# Designing a nanobody against a KTSC domain-containing protein

An arginine on one strand of our target draws a crowd. The starting nanobody packs against it, makes hydrogen bonds to it and pairs an aspartate with its charge. The target is a KTSC domain-containing protein from Verrucomicrobiota, possibly just one domain of it. All structures and outcomes here are computational predictions, not measurements, so experiments might tell another story.

Target sequence: MPRAIGWNKRDPELGKLKIEARIFGNKLTFHRQAGRFEQWEEFTPDEEDWDTVNELAENKFQRGKVQAQHLKIIQARGRKF

Starting nanobody: EVQLVESGGGVVQPGGSLRLSCAASGFTSSLIYLYWYRQAAGIERELIASIHRSGGASYVDSVKGRFTISRDNSENTMYLQMNSLRAEDTGLYYCAADEISDDPDDDPDYWGQGTLVTVSS

Folding the sequences together gives this model.
Amino acid sequence: MPRAIGWNKRDPELGKLKIEARIFGNKLTFHRQAGRFEQWEEFTPDEEDWDTVNELAENKFQRGKVQAQHLKIIQARGRKF
Amino acid sequence: EVQLVESGGGVVQPGGSLRLSCAASGFTSSLIYLYWYRQAAGIERELIASIHRSGGASYVDSVKGRFTISRDNSENTMYLQMNSLRAEDTGLYYCAADEISDDPDDDPDYWGQGTLVTVSS
């Protein structure tokens, strides 16, 4: 199972940003890449990012592509349950 | 099938205002982003404003403070309030939309046909 959930964000100023929500162990981190071959940088997600990742994670869970443990971590915004 | 229909374009004087509308139909409530693009003659289409379904909005520098994007999720309608219009704002204005997807294309999923805005003295 992939340990990352990715999407694109189209920003009028920054252009297309590739975003990944990554889970290693039980740690959830967010990374963005401003262009092909650019370095990934960790960033703090805003409310848009949380809304997006929660729906993506739920959709993937319903298709059997995300484990229930990972869905719970994302729904809790990385807090332990 | 998803359809986007723009309206509200027209001819205005410099310094004037227009409000564009984009009505979305034939879809579920999964449109995560709505956009306004504009295209002046001989130039590539430019993303000028975006709005997330949660209400977060972003703008290109050239329209900040003059244009306001908004959306009514209950009506699946997006608006662009354009104030202090300038000749350089003349162009064809398109609404566009993305559904939520973990495999998005380079371009938005859906496009309208465009509405013409002409700013002339």

Numbering runs sequentially along each chain, not by an antibody scheme. That arginine is target R10, and its partner is binder D98. The binder's CDR loops also reach a helical face of the target, from E48 to K60. Each variant is built on the current lead, the best design so far, and compared with it.

1. We begin in CDR1 with I32E, which is expected to hurt. The isoleucine rests against target T52, and with glutamate there the binder has no reliable placement. An acid may be unwelcome so close to target D51 and E55.

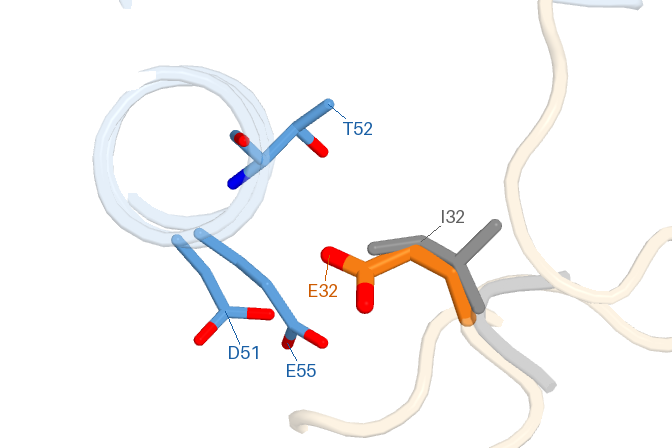
I32E near target D51, T52 and E55, with the old side chain gray, the new one orange and target residues blue. Only one of the repeated predictions is pictured each time, with dashes for its possible hydrogen bonds; the description keeps to bonds found in a majority of the models.

2. Together, Y33P, S54V, D98G and D106P are expected to hurt. CDR3 gives up the acids that pair with target R10 and K16, and no convincing complex emerges. The prolines could also distort the loops, so we cannot single out a cause.

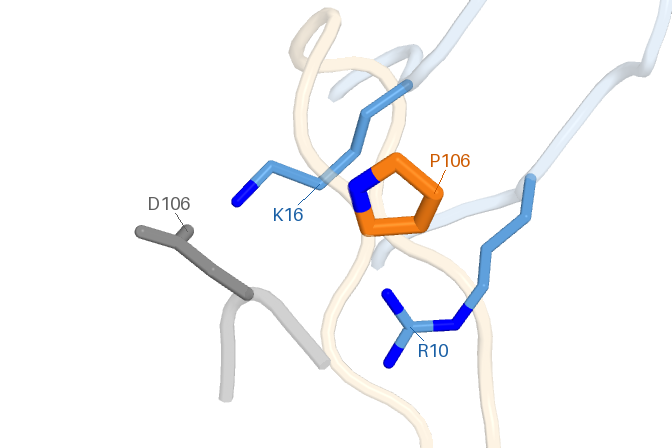
D106P beside target R10 and K16.

3. Y33N, on its own, is expected to hurt. This CDR1 tyrosine only grazes target K9 and E48, yet replacing it leaves the binding position uncertain. Such light contacts do not explain the result.

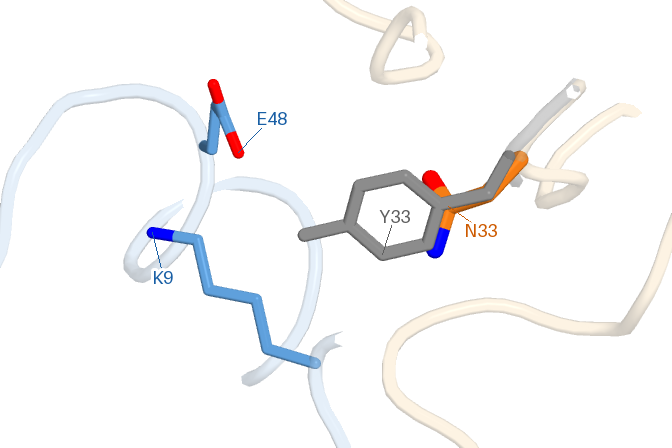
Y33N with target K9 and E48.

4. Next come Y35D, Y59V, D105Y and D107W, a set expected to hurt. Binder Y35 lies against target R10, which the backbones of binder D105 and D107 hydrogen-bond. Removing that ring while adding bulk to CDR3 may disrupt this arrangement, though there is no trustworthy structure to check.

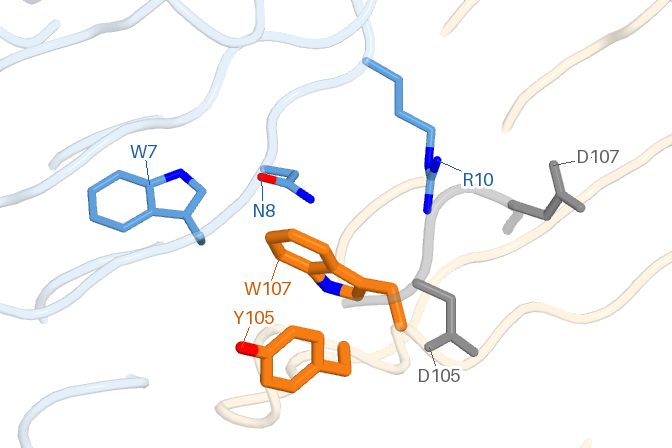
D105Y and D107W near target W7, N8 and R10.

5. In CDR2, S50M is expected to hurt. The serine just brushes target R10 and P12, and the variant finds no clear docking position. Perhaps methionine needs more room than this spot offers.

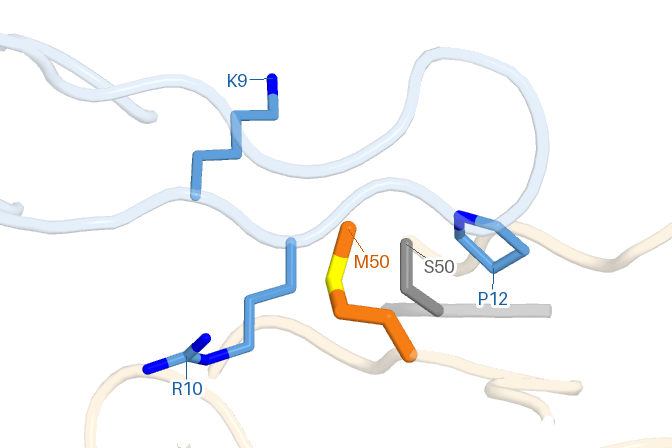
S50M beside target K9, R10 and P12.

6. D105G, in CDR3, is expected to make little difference. Glycine keeps the backbone hydrogen bond to target R10, which suggests that the acidic side chain adds little. The starting design remains the current lead.

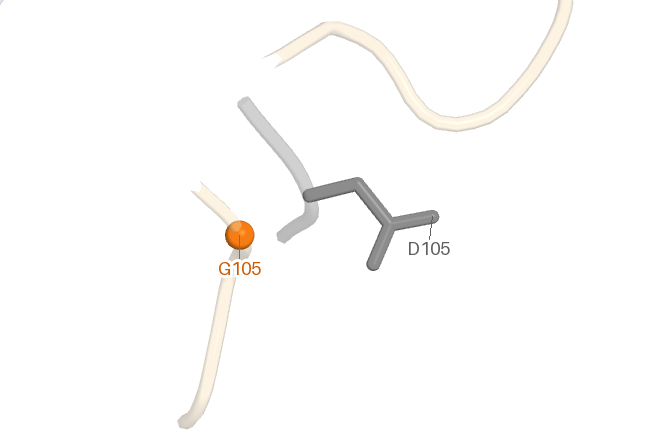
D105G, with no target residue near enough to draw.

7. Pairing S30I with D106Y is expected to help. In CDR1, a serine that skimmed target E55 becomes an isoleucine resting on target N59. Binder position 106 loses its bonds to target R10 and K16, and the tyrosine only grazes target K18. The whole binder shifts: its Y35 and Y37 gain hydrogen bonds to target R10, while its R53 lets go of target D51. The benefit may come from this reseating, and both mutations enter the current lead.

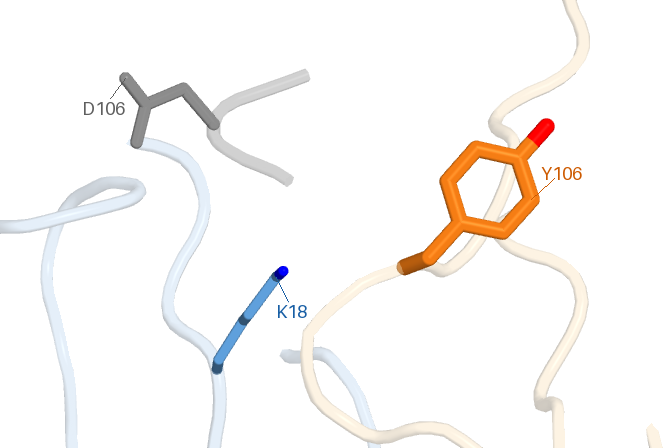
D106Y near target K18.

8. I100L is expected to help. In the shifted complex, this CDR3 isoleucine leans on target W7, whereas leucine reaches target L56 as well. Moving the branch point outward seems to let one nonpolar side chain span strand and helix. Binder D107 also gains a salt bridge to target K16, and we carry the leucine forward.

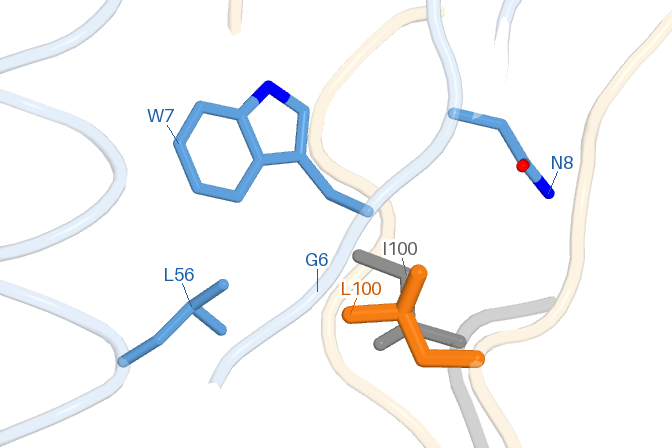
I100L among target G6, W7, N8 and L56.

9. Now take G56S, P104Y, P108W and D109A, which together are expected to help. The new CDR2 serine hydrogen-bonds to target E48. Where proline had no lasting contact, binder Y104 lies on target G6 and hydrogen-bonds to the backbone of target A4 and G6. Binder W108 finds no steady partner, and A109 gives up salt bridges to target R10 and K16. The gains apparently outweigh the losses, although no mutation can take sole credit. All four join the current lead.

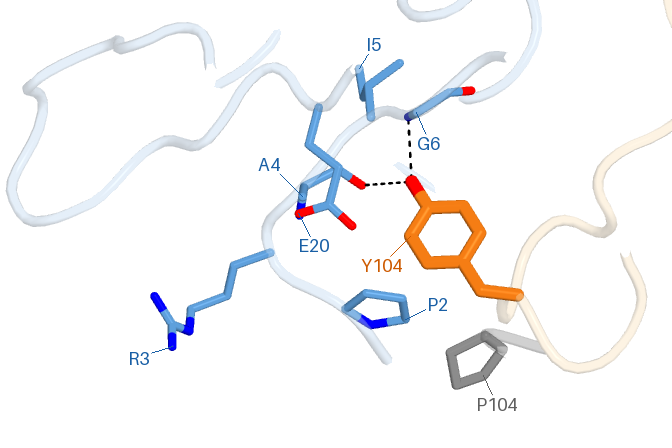
P104Y beside target A4, I5, G6 and E20.

10. The combination of S54T and Y106D is expected to hurt. Locally, contacts grow: the threonine presses on target D51, and the aspartate's backbone bonds to target N8. But the binder moves, separating its I30 from target N59 and its Y37 from target R10. Those losses may matter more, and we keep neither mutation.

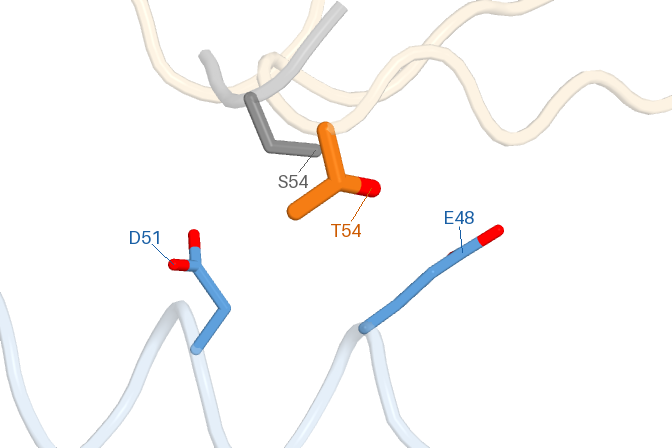
S54T near target E48 and D51.

11. Back in CDR1, I32N is expected to hurt. Packing against target T52 and L56 gives way to a hydrogen bond with T52. The binder shifts, and its D98 loses the salt bridge to target K16. As with glutamate earlier, a polar side chain seems a poor substitute on this patch of helix.

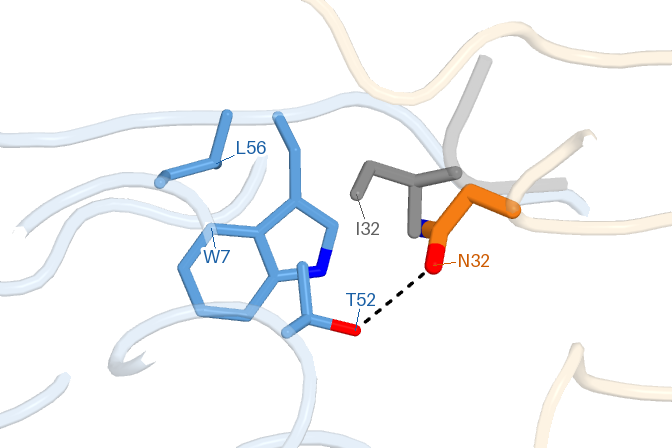
I32N with target W7, T52 and L56.

12. With I32N and A109D together, predicted binding is about unchanged. The asparagine again trades packing for a hydrogen bond to target T52, while the restored aspartate pairs with target R10 and K16. Since I32N alone is expected to hurt, the aspartate appears to compensate, at least in this background. The current lead stays as it is.

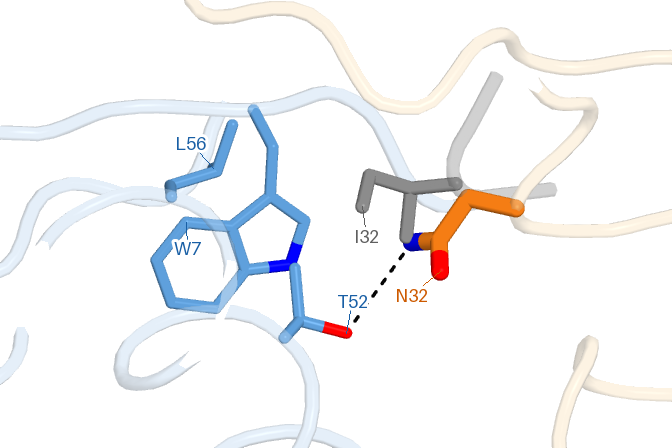
I32N in the double variant, near target W7, T52 and L56.

13. Y33F is expected to hurt a great deal. Either ring lies against target K9 and E48, but phenylalanine lacks the hydroxyl that now hydrogen-bonds to E48. Contacts also slip in CDR3, including binder D98's salt bridge to target K16. That hydroxyl probably helps to position the wider interface.

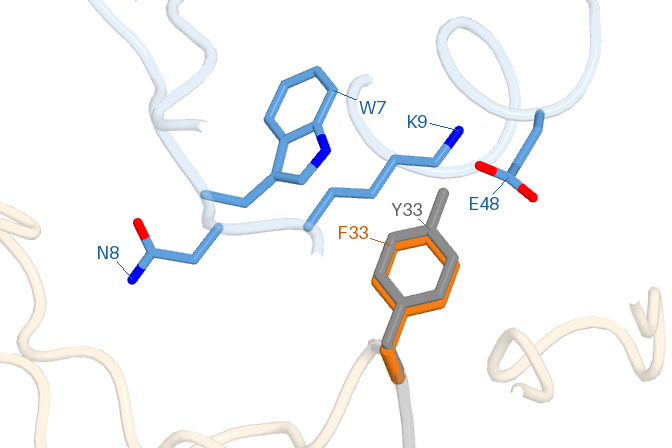
Y33F among target W7, N8, K9 and E48.

14. Combine R53Y, S54N, D102K and D107Y, and the result is expected to hurt badly. Binder R53 had paired with target E55, binder D102 with target K60, R63 and K65, and binder D107 with target K16 and K18. No dependable complex is predicted. Removing these matched charges, and putting lysine beside a basic cluster, is a plausible cause.

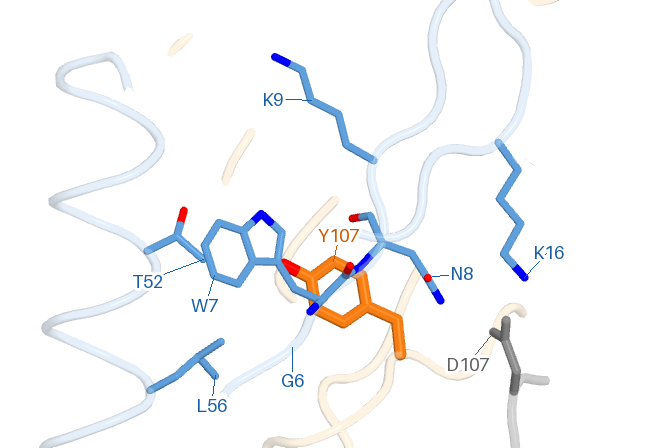
D107Y near target W7, N8, K9 and K16.

15. As a group, I32L, S56G, D103E and Y104F are expected to hurt severely. They look conservative, but they strip the hydroxyls from binder S56 and Y104, residues that hydrogen-bond to target E48 and to the backbone of target A4 and G6. Leucine may also fit the helix differently. With the placement uncertain, we cannot separate these effects.

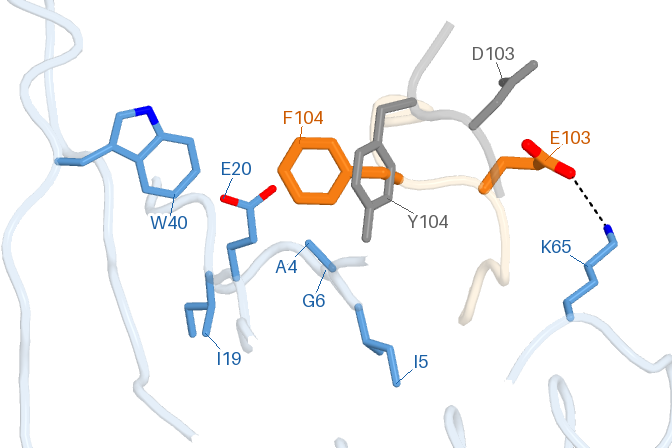
Y104F and D103E with target A4, G6, E20 and K65.

16. I30M, Y35R, S54Y and D107G are expected to hurt substantially, and leave no clear binding position. Arginine replaces the tyrosine that holds target R10, possibly setting like charges against each other. Glycine removes the acid that served target K16 and K18. Either change could contribute.

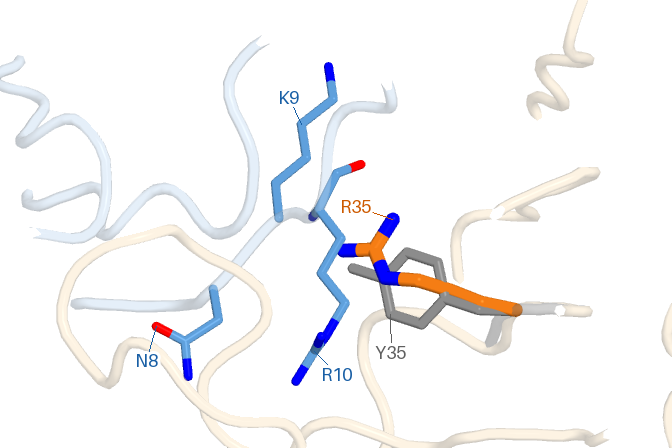
Y35R beside target N8, K9 and R10.

17. Putting I32N with Y106D is expected to hurt. The asparagine bonds to target T52 but loses target L56, and the aspartate hardly reaches target N8. As in the other N32 variants, the binder shifts and its I30 leaves target N59. An acid at 106 evidently does not compensate as one at 109 did.

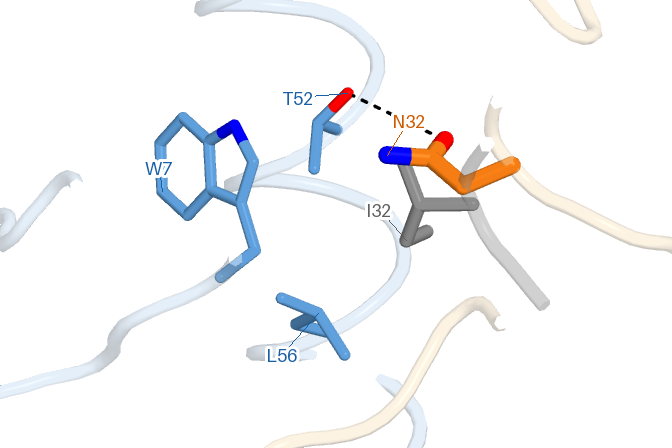
I32N alongside target W7, T52 and L56.

18. The set I32H, D98Y, L100H and D103M is expected to hurt greatly. Histidines replace the aliphatic side chains on target T52, L56 and W7, and tyrosine removes the charge facing target R10 and K16. The complex cannot be modelled with confidence, but both packing and charge pairing probably suffer.

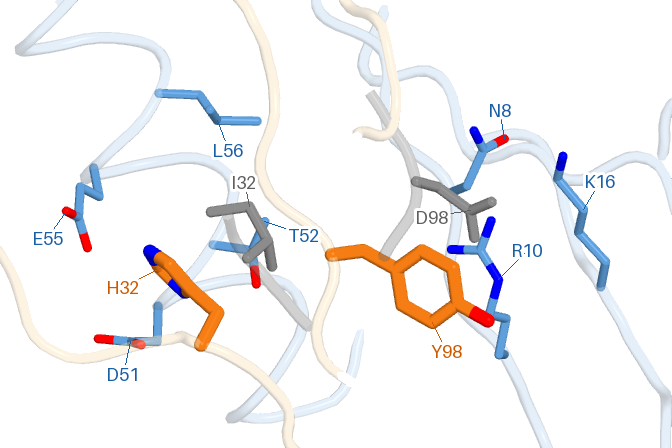
I32H and D98Y near target R10, K16, T52 and L56.

19. Y35K, R53K, D98P and D107S are expected to hurt by a wide margin. The binder loses acids facing target R10, K16 and K18, and gains a lysine where its tyrosine met R10. No reliable placement appears, plausibly because the binder no longer complements this basic surface.

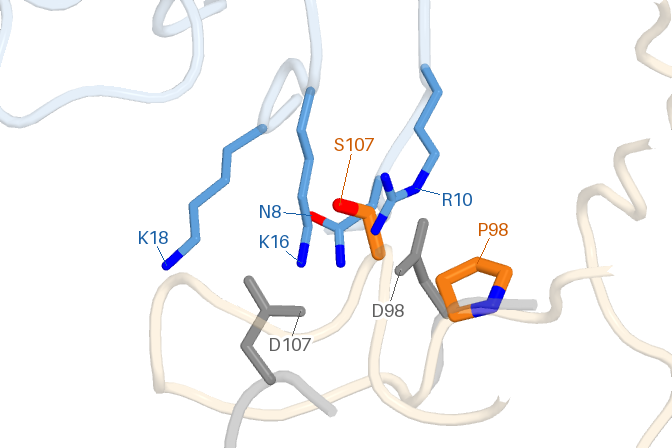
D107S and D98P with target N8, R10, K16 and K18.

The best design overall is variant 9, which carries S30I, G56S, I100L, P104Y, D106Y, P108W and D109A. It is predicted to bind far better than the start, and its interface is modelled with moderate confidence.

Final nanobody: EVQLVESGGGVVQPGGSLRLSCAASGFTSILIYLYWYRQAAGIERELIASIHRSGSASYVDSVKGRFTISRDNSENTMYLQMNSLRAEDTGLYYCAADELSDDYDYDWAYWGQGTLVTVSS

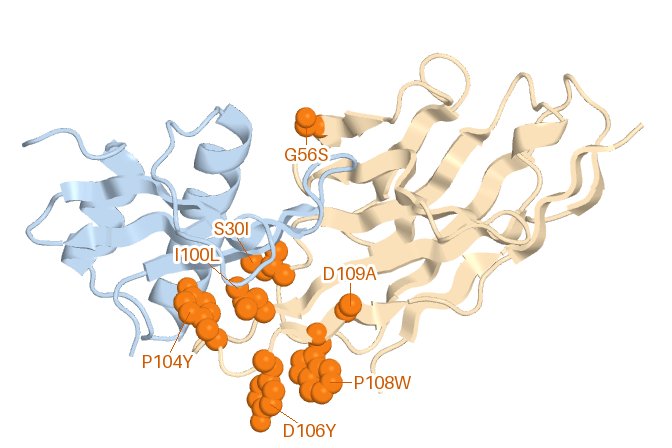
The final complex, with the target pale blue, the binder pale orange and side chains that differ from the start as orange spheres.

So what does this target want? On its basic strands, the predictions favor acids and tyrosines: binder D98 against target R10 and K16, binder D107 against target K16 and K18, and binder Y35 and Y37 around R10. An aspartate at binder 109 looks useful too, although the best design lacks it. Charge matching continues elsewhere, with binder D102 facing target K60, R63 and K65, and binder R53 facing target E55.

Along the helix and beside target W7, the predictions favor aliphatic side chains: isoleucine at binder 30 and 32, and leucine at 100. They also favor hydroxyl-bearing residues, above all binder Y33 at target E48, joined by binder S56 there and binder Y104 at the strand backbone. Single mutations support the choices at 32, 33 and 100, while the rest depend on modelled contacts and grouped changes.

The predictions argue against polar residues at binder 32, methionine at 50 and any loss of the hydroxyl at 33. They also disfavor combinations that remove the acids at 98, 102 or 107, or that bring positive charge toward the target's R10.